The target was UPF0235 protein A3I40_04020 from the Parcubacteria group.

Target sequence: MKISVKVRTGAREEGVEEIDDNSFLVRVKAEPIDDKANKALLRVLARYFQVTPSVIKIIHGRSSKHKLIDVPLDNGQL

Starting nanobody, numbered sequentially along the chain: QVQLQESGGGLVQPGGSLRLSCAASGSVFGINNMGWYRQAPGKQRELVAAIIGKRIIKYADSVKGRFTISRDNAKNTVYLQMNSLKPEDTAVYYCTAYLRRSNEPYWGQGTQVTVSS

Here is the predicted structure of the unmutated complex.
């Protein structure tokens, strides 16, 4: 599943908010320096989607606060 | 702050069906995900099914097409309809709830499901 993610760094609390279908706001405590924010992003998303961090891939926007991310999820659609 | 109460477990023959229920009580307004894990003797606990956020549904490969998860938001209750049950489905089934702001899930006490002749 491909999702659109807006990342807010330096937040007081970490979490995921669903904005729209496949569109998410993710808050991380990490600063936007080096790969720390991206590592925190993957950890927070993995917890939310109940997967391991290693299966989540940043497809586009690795250096941007607006990212396209692939999360391998089940197709149990309703 | 959140308490989860499972029901509907029991003994069933192979090919049979069971419906599990889990009602959440307490500070339920922060619940984001609800789901089911199971643990068989001598095995690690594994995800069975989850409803993540509004509409995302996740199943373990071993239960796809046989199990259906659903939720009644008005009652803060999640259900697991288990059809075509197999002996390998024998386990303690645990309800889970994840809060939006928590790193740890809440767990129910578990309900035993036994599939045997």
């Amino acid at each position: 599943m491909k999702i659109s993610v807006k990342v807010r760094t330096g937040a007081r609390e970490e979490g995921v908010e669903e904005i729209d279908d496949n569109s998410f706001l993710v808050r991380v405590k990490a600063e936007p320096i080096d790969d720390k924010a991206n590592k925190a992003l993957l950890r927070v998303l993995a917890r939310y989607f109940q997967v391991t961090p290693s299966v989540i891939k940043i497809i586009h926007g690795r250096s941007s606060k607006h990212k396209l991310i692939d999360v391998p999820l089940d197709n149990g659609q309703l | 702050q959140v308490q989860l109460q499972e029901s509907g477990g029991g003994l069933v023959q192979p090919g049979g069906s069971l419906r599990l229920s889990c009602a959440a009580s307490g500070s339920v307004f922060g619940i984001n995900n609800m789901g089911w894990y199971r643990q068989a003797p001598g095995k690690q606990r594994e995800l069975v099914a989850a409803i993540i956020g509004k509409r995302i549904i996740k199943y373990a490969d071993s239960v796809k097409g046989r199990f259906t998860i659903s939720r009644d938001n008005a009652k803060n209750t999640v259900y697991l309809q288990m059809n075509s049950l197999k002996p390998e489905d024998t386990a303690v089934y645990y309800c889970t709830a994840y809060l939006r702001r928590s790193n740890e899930p809440y767990w129910g006490q578990g309900t035993q499901v036994t599939v045997s002749s």

All structures and changes in binding described here were predicted by computation, not observed in experiments.

## Candidate 1: positions 50 and 102

The binder's Ala50 in CDR2 and Ser102 in CDR3 were both mutated to Glu. According to the prediction, this variant bound worse than the starting design. The small original residues had only grazed target Gln50 and Arg47, respectively. Larger, charged side chains may have been hard to accommodate, but the variant could not be placed reliably on the target.

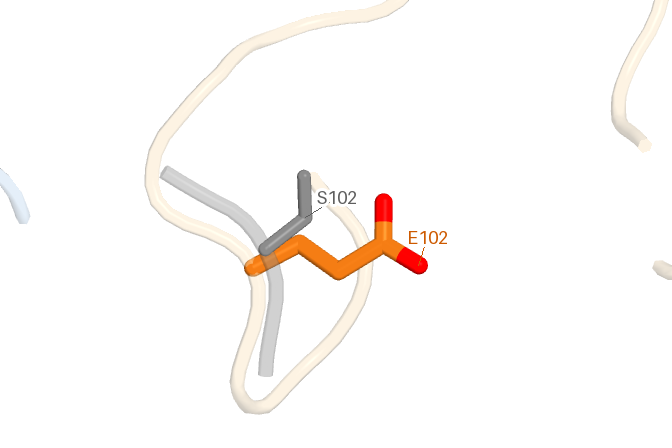
Ser102 to Glu overlaid on the earlier pose, with the old side chain gray and the new one orange; target residues, blue in close-ups, are too distant to appear here. Only one of the repeated predictions is pictured each time, with dashes for its possible hydrogen bonds; the discussion ignores those that don't recur across predictions.

## Candidate 2: positions 56 and 58

Mutating Ile56 to Asn and Lys58 to Arg in CDR2 gave a variant predicted to bind more strongly than the starting design. Position 56 kept its contact with target Phe49 and exchanged Met1 for Leu73. Lys58 had hydrogen-bonded to the backbone of target Phe49 and Gln50, whereas Arg58 lay against Val51 and Leu73. The binder's Ile57 also gained a backbone hydrogen bond with target Asp74. A closer fit to this target loop may explain the gain. Both mutations were carried forward.

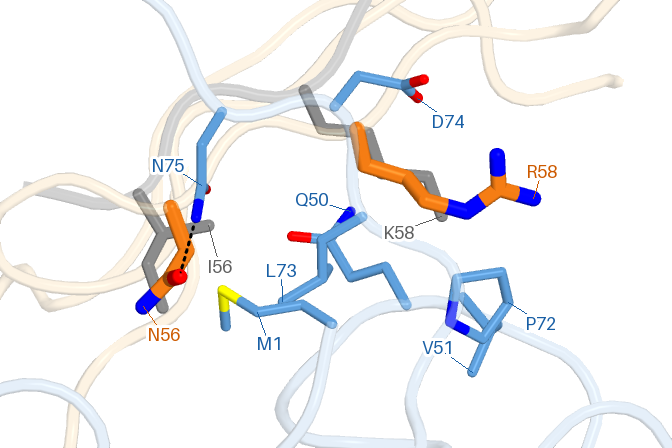
Ile56 to Asn and Lys58 to Arg near target Met1, Gln50, Val51, Leu73 and Asp74.

## Candidate 3: positions 56, 58 and 101

Changing Asn56 to Ile, Arg58 to Gly and Arg101 to Leu was expected to weaken the complex greatly relative to candidate 2, now the best design so far. No dependable binding mode emerged. Glycine removed the side chain that had rested on target Val51 and Leu73, and leucine could not preserve the salt bridge from CDR3 to target Glu13.

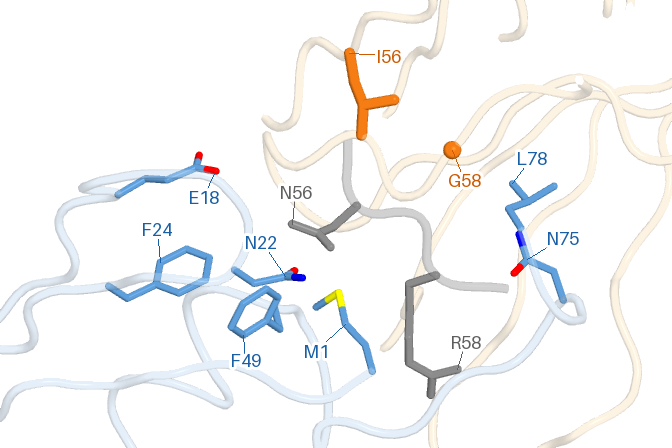
Asn56 to Ile and Arg58 to Gly near target Met1, Phe24, Phe49 and Leu78.

## Candidate 4: positions 33, 58 and 98

With Asn33 mutated to His, Arg58 to Val and Tyr98 to Thr, predicted binding fell below that of candidate 2. The structure was uncertain, but each CDR had lost a contacting side chain. Asn33 had hydrogen-bonded to target Gln50 and the Tyr48 backbone, Arg58 had touched Val51 and Leu73, and Tyr98 had leaned on Gln50. Valine and threonine may have been too short to substitute.

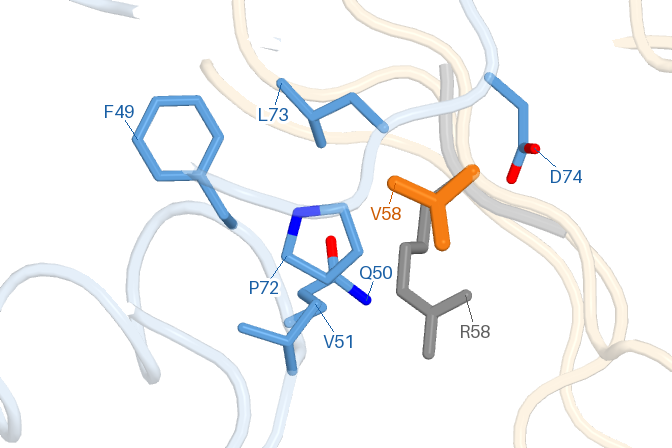
Arg58 to Val overlaid on the earlier pose, near target Gln50, Val51 and Leu73.

## Candidate 5: positions 52, 55 and 98

The variant with Ile52 to Phe, Arg55 to Tyr and Tyr98 to His was modelled as a much weaker binder than candidate 2, and its placement was unreliable. Ile52 had nestled against target Tyr48 and Phe49, where a ring might not fit. Tyrosine could not replace the salt bridge between Arg55 and target Asp21, and histidine offered target Gln50 a smaller surface than Tyr98 had.

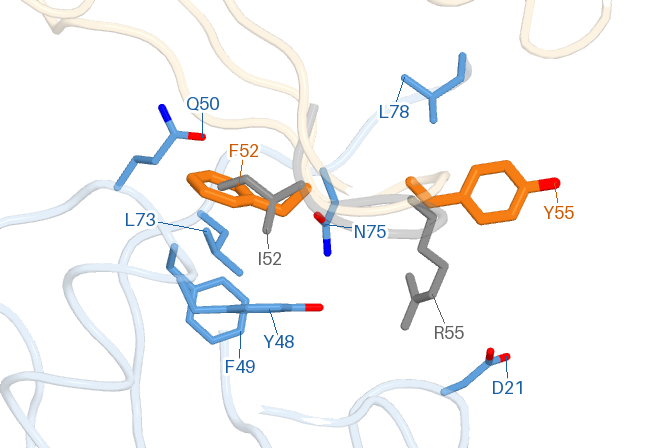
Ile52 to Phe and Arg55 to Tyr overlaid on the earlier pose, near target Asp21, Tyr48 and Phe49.

## Candidate 6: positions 32, 54 and 56

Mutating Asn32 to Ser, Lys54 to Arg and Asn56 to Leu was expected to leave the complex about as stable as that of candidate 2. Arg54 added a salt bridge and a backbone hydrogen bond to the existing contact with target Glu18. However, Ser32 largely withdrew from target Tyr48, Leu56 kept Phe49 but lost Leu73, and the binder's backbone bonds to target Asp74 disappeared. Gains and losses may have cancelled, and the mutations were not kept.

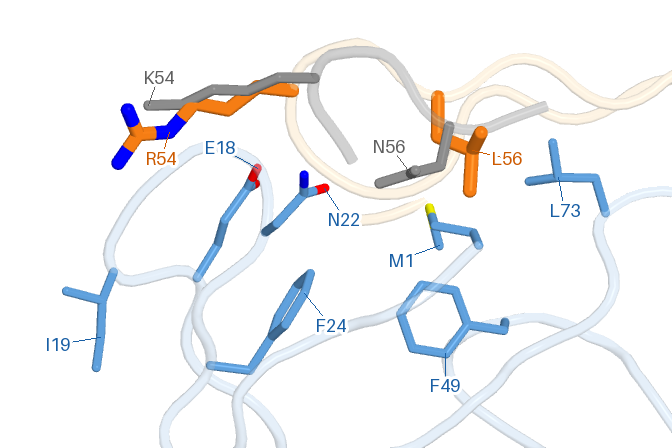
Asn56 to Leu and Lys54 to Arg near target Glu18, Phe49 and Leu73.

## Candidate 7: positions 100, 102 and 105

In CDR3, Arg100 was mutated to Gly, Ser102 to Thr and Pro105 to Met. The prediction was that this variant bound better than candidate 2. None of the replaced residues had made a lasting contact. Gly100 now formed a backbone hydrogen bond with Val16 in a target strand, while Thr102 brushed target Glu13 and Glu14, and Met105 brushed Arg47 and Gln50.

The binder's Arg101 gained a backbone hydrogen bond to target Arg27, and Tyr98 shifted from Gln50 to the helical Arg47 and Tyr48, although contacts with target Asp74 were lost. Adding glycine and removing proline may have freed the loop to settle against the strands. All three mutations were carried forward.

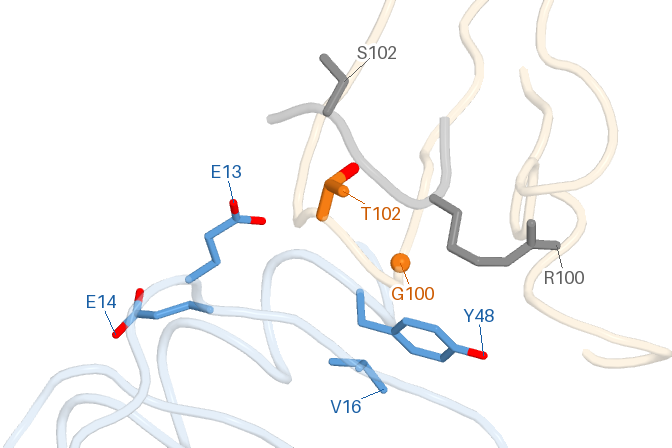
Arg100 to Gly and Ser102 to Thr near target Glu13, Glu14, Val16 and Tyr48.

## Candidate 8: positions 98 and 101

Mutating Tyr98 to Trp and Arg101 to His gave weaker predicted binding than candidate 7, now the best design so far. Trp98 traded packing against the target helix for contact with Gln50 and a hydrogen bond to the Tyr48 backbone. The binder's Asn32 and Asn33 lost their hold on target Tyr48, perhaps displaced by the larger ring. His101 kept the backbone bond to target Arg27 but no longer reached Glu17.

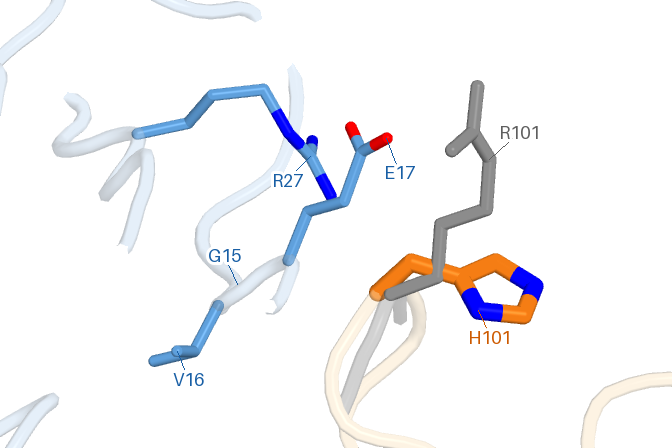
Arg101 to His near target Val16, Glu17 and Arg27.

## Candidate 9: positions 98, 102 and 103

Changing Tyr98 to Leu, Thr102 to Ile and Asn103 to Tyr was expected to weaken the complex relative to candidate 7. Leu98 retained target Tyr48 but lost Arg47, and Ile102 remained peripheral. Where Asn103 had made only light contact, Tyr103 lay against target Glu14, Val44 and Arg47 and hydrogen-bonded to the Arg43 backbone. With these added contacts, the structure did not clearly explain the decline.

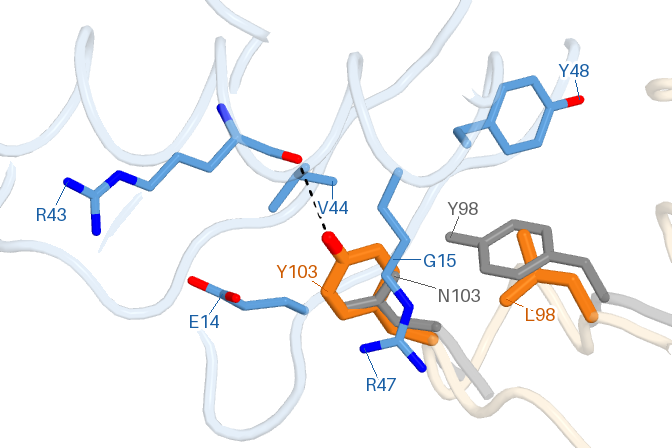
Asn103 to Tyr and Tyr98 to Leu near target Glu14, Val44, Arg47 and Tyr48.

## Candidate 10: positions 50, 98 and 101

The variant with Ala50 to Gly, Tyr98 to Pro and Arg101 to Gln was predicted to bind far worse than candidate 7 and had no trustworthy structure. Ala50 had only skimmed target Gln50. Proline, however, removed the ring resting on target Arg47 and Tyr48 and may have distorted CDR3, while glutamine removed the positive charge beside target Glu17.

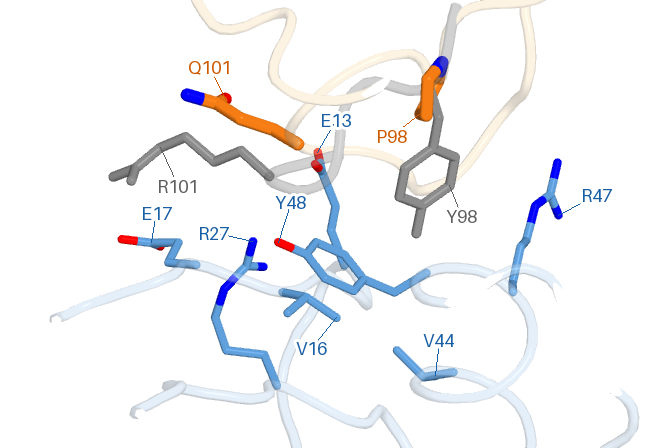
Arg101 to Gln and Tyr98 to Pro overlaid on the earlier pose, near target Glu17, Arg27, Arg47 and Tyr48.

## Candidate 11: positions 100, 101 and 102

Mutating Gly100 to Asp, Arg101 to Tyr and Thr102 to Lys gave much weaker computed binding than candidate 7. The resulting arrangement was uncertain. This segment had made backbone bonds to target Val16 and Arg27 beside the acidic Glu13, Glu14 and Glu17. Aspartate may have been repelled there, and lysine at the edge may not have made up for the lost arginine.

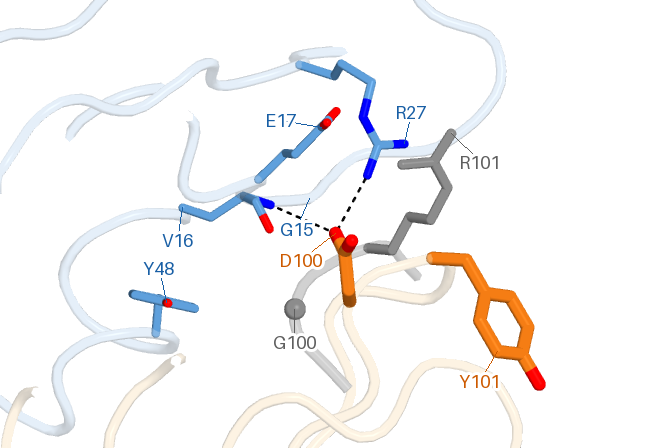
Arg101 to Tyr and Gly100 to Asp near target Val16, Glu17 and Arg27.

## Candidate 12: positions 32, 58 and 100

Changing Asn32 to Arg, Arg58 to Lys and Gly100 to Thr was expected to loosen the complex compared with candidate 7. In CDR1, Arg32 lost the hydrogen bond and packing that Asn32 had made with target Tyr48. Lys58 made only glancing contacts, without arginine's bond to the target Gln50 backbone. Thr100 preserved the bond to target Val16 and added contacts, so the other two mutations seemed likelier causes.

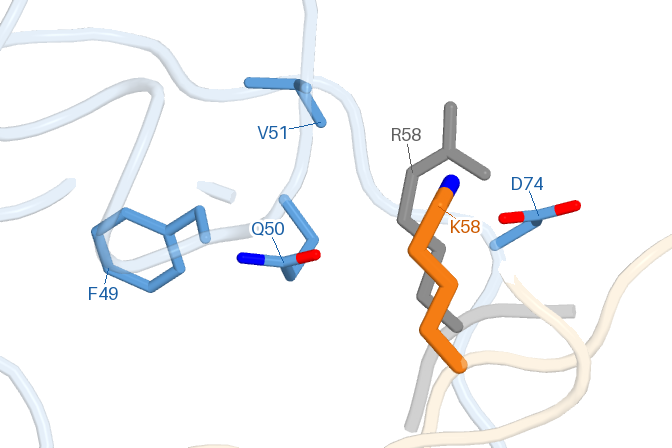
Arg58 to Lys near target Phe49, Gln50, Val51 and Asp74.

## Candidate 13: positions 98 and 105

With Tyr98 mutated to Asp and Met105 to Glu, the model predicted far poorer binding than for candidate 7 and gave no credible placement. Nearby target Arg47 might have attracted these acids, but charge apparently could not replace the tyrosine's packing against Arg47 and Tyr48 or the methionine's light contact with Arg47 and Gln50.

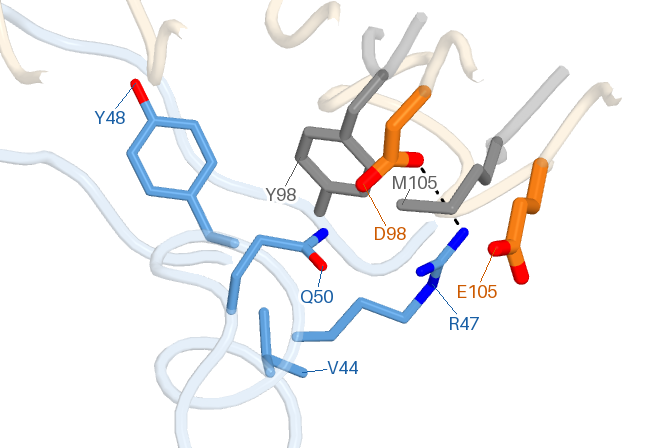
Tyr98 to Asp and Met105 to Glu near target Val44, Arg47, Tyr48 and Gln50.

## Candidate 14: positions 30, 32 and 56

The variant with Gly30 to Ser, Asn32 to Ser and Asn56 to Leu was predicted to bind much more strongly than candidate 7. Leu56 rested on target Phe49, a plausible hydrophobic match, whereas Asn56 had touched Leu73. Position 30 made no sustained contact before or after, and Ser32 gave up most of the interaction with target Tyr48.

These contacts did not account for so large a gain. Ser32 and Leu56 had also appeared in candidate 6 without net benefit, so the remodelled CDR3, Ser30 or the retention of Lys54 may have mattered. All three mutations were carried forward.

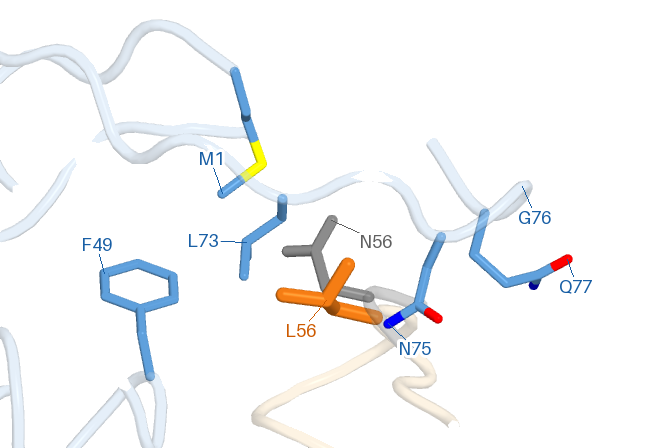
Asn56 to Leu near target Met1, Phe49 and Leu73.

## Candidate 15: positions 32, 100 and 103

Mutating Ser32 to Leu, Gly100 to Arg and Asn103 to Ser was expected to weaken the complex sharply relative to candidate 14, now the best design so far. Leu32 gained packing against target Tyr48, but Arg100 lost the backbone bond to Val16, and the binder's Arg101 lost its bond to target Arg27. Ser103 kept its backbone bond to target Arg47 but no longer reached Glu14. The long side chain at position 100 may have pushed CDR3 off the strands.

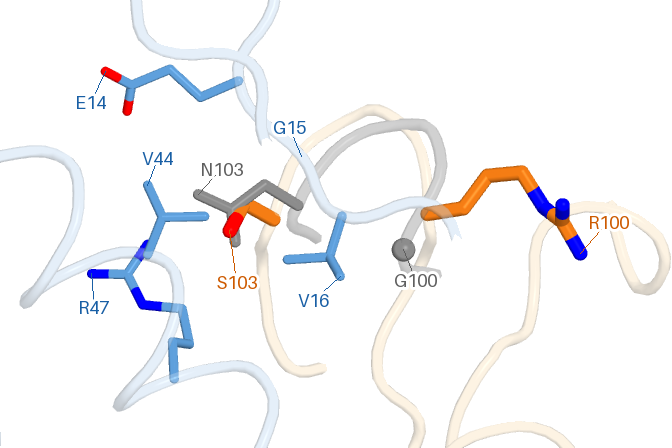
Asn103 to Ser and Gly100 to Arg near target Glu14, Val16 and Arg47.

## Candidate 16: positions 28, 50 and 56

Changing Val28 to Thr, Ala50 to Phe and Leu56 to Asn lowered predicted binding far below that of candidate 14. Position 28 in CDR1 stayed clear of the target. Phe50 pressed against target Gln50, as did the binder's framework residues Tyr37 and Leu47. However, Asn56 left target Phe49 for Leu73, and Arg58 lost both Leu73 and its bond to the Phe49 backbone, suggesting that CDR2 had been unseated.

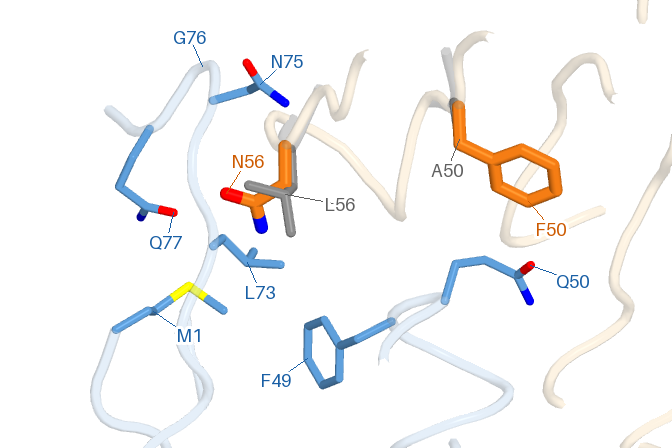
Leu56 to Asn and Ala50 to Phe near target Phe49, Gln50 and Leu73.

## Candidate 17: positions 50 and 56

Mutating only Ala50 to Phe and Leu56 to Asn gave weaker predicted binding than candidate 14. Packing around target Gln50 again increased, Asn56 left target Phe49, this time for Met1, and Arg58 lost its bond to the Phe49 backbone. The decline was smaller than in candidate 16, implying an added cost from Thr28, although that residue made no contact to explain it.

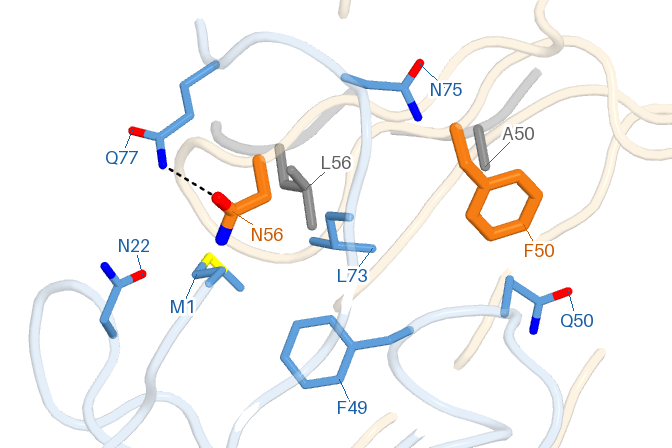
Leu56 to Asn and Ala50 to Phe near target Met1, Phe49, Gln50 and Leu73.

## The resulting design

Candidate 14 was the best overall, with a confidently modelled interface and far stronger predicted binding than the starting design. It carried Gly30 to Ser, Asn32 to Ser, Ile56 to Leu, Lys58 to Arg, Arg100 to Gly, Ser102 to Thr and Pro105 to Met.

Final sequence: QVQLQESGGGLVQPGGSLRLSCAASGSVFSISNMGWYRQAPGKQRELVAAIIGKRLIRYADSVKGRFTISRDNAKNTVYLQMNSLKPEDTAVYYCTAYLGRTNEMYWGQGTQVTVSS

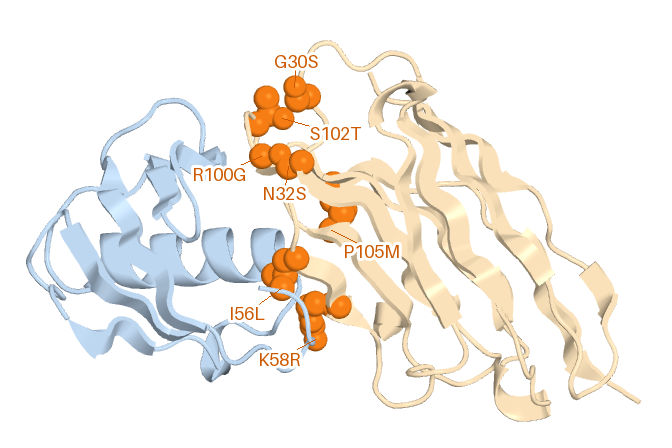
The final complex, with the target pale blue, the binder pale orange and the side chains that differ from the start as orange spheres.

Because mutations were tested in groups, preferences at single positions remained inferences. The predictions favored a binder that covered target Arg47 to Gln50 with the aliphatic Ile52 and Leu56 and the aromatic Tyr98, and hydrogen-bonded to that stretch through Asn33, Tyr37 and Arg58. They also favored a CDR3 whose backbone bonded to target Val16 and Arg27, with a compact residue at position 100, best represented by glycine, and arginine at 101. Around the edge, the binder's basic Lys54, Arg55 and Lys64 faced target Glu18, Asp21 and Asp74, while Asn103 lay against target Glu14.

The predictions disfavored every combination that replaced Tyr98, Arg101, Ala50 or the newly introduced Arg58, along with those that introduced acidic residues into CDR3 or bulky ones at position 32. Added side-chain packing did not pay when it came with the loss of hydrogen bonds to the target's backbone.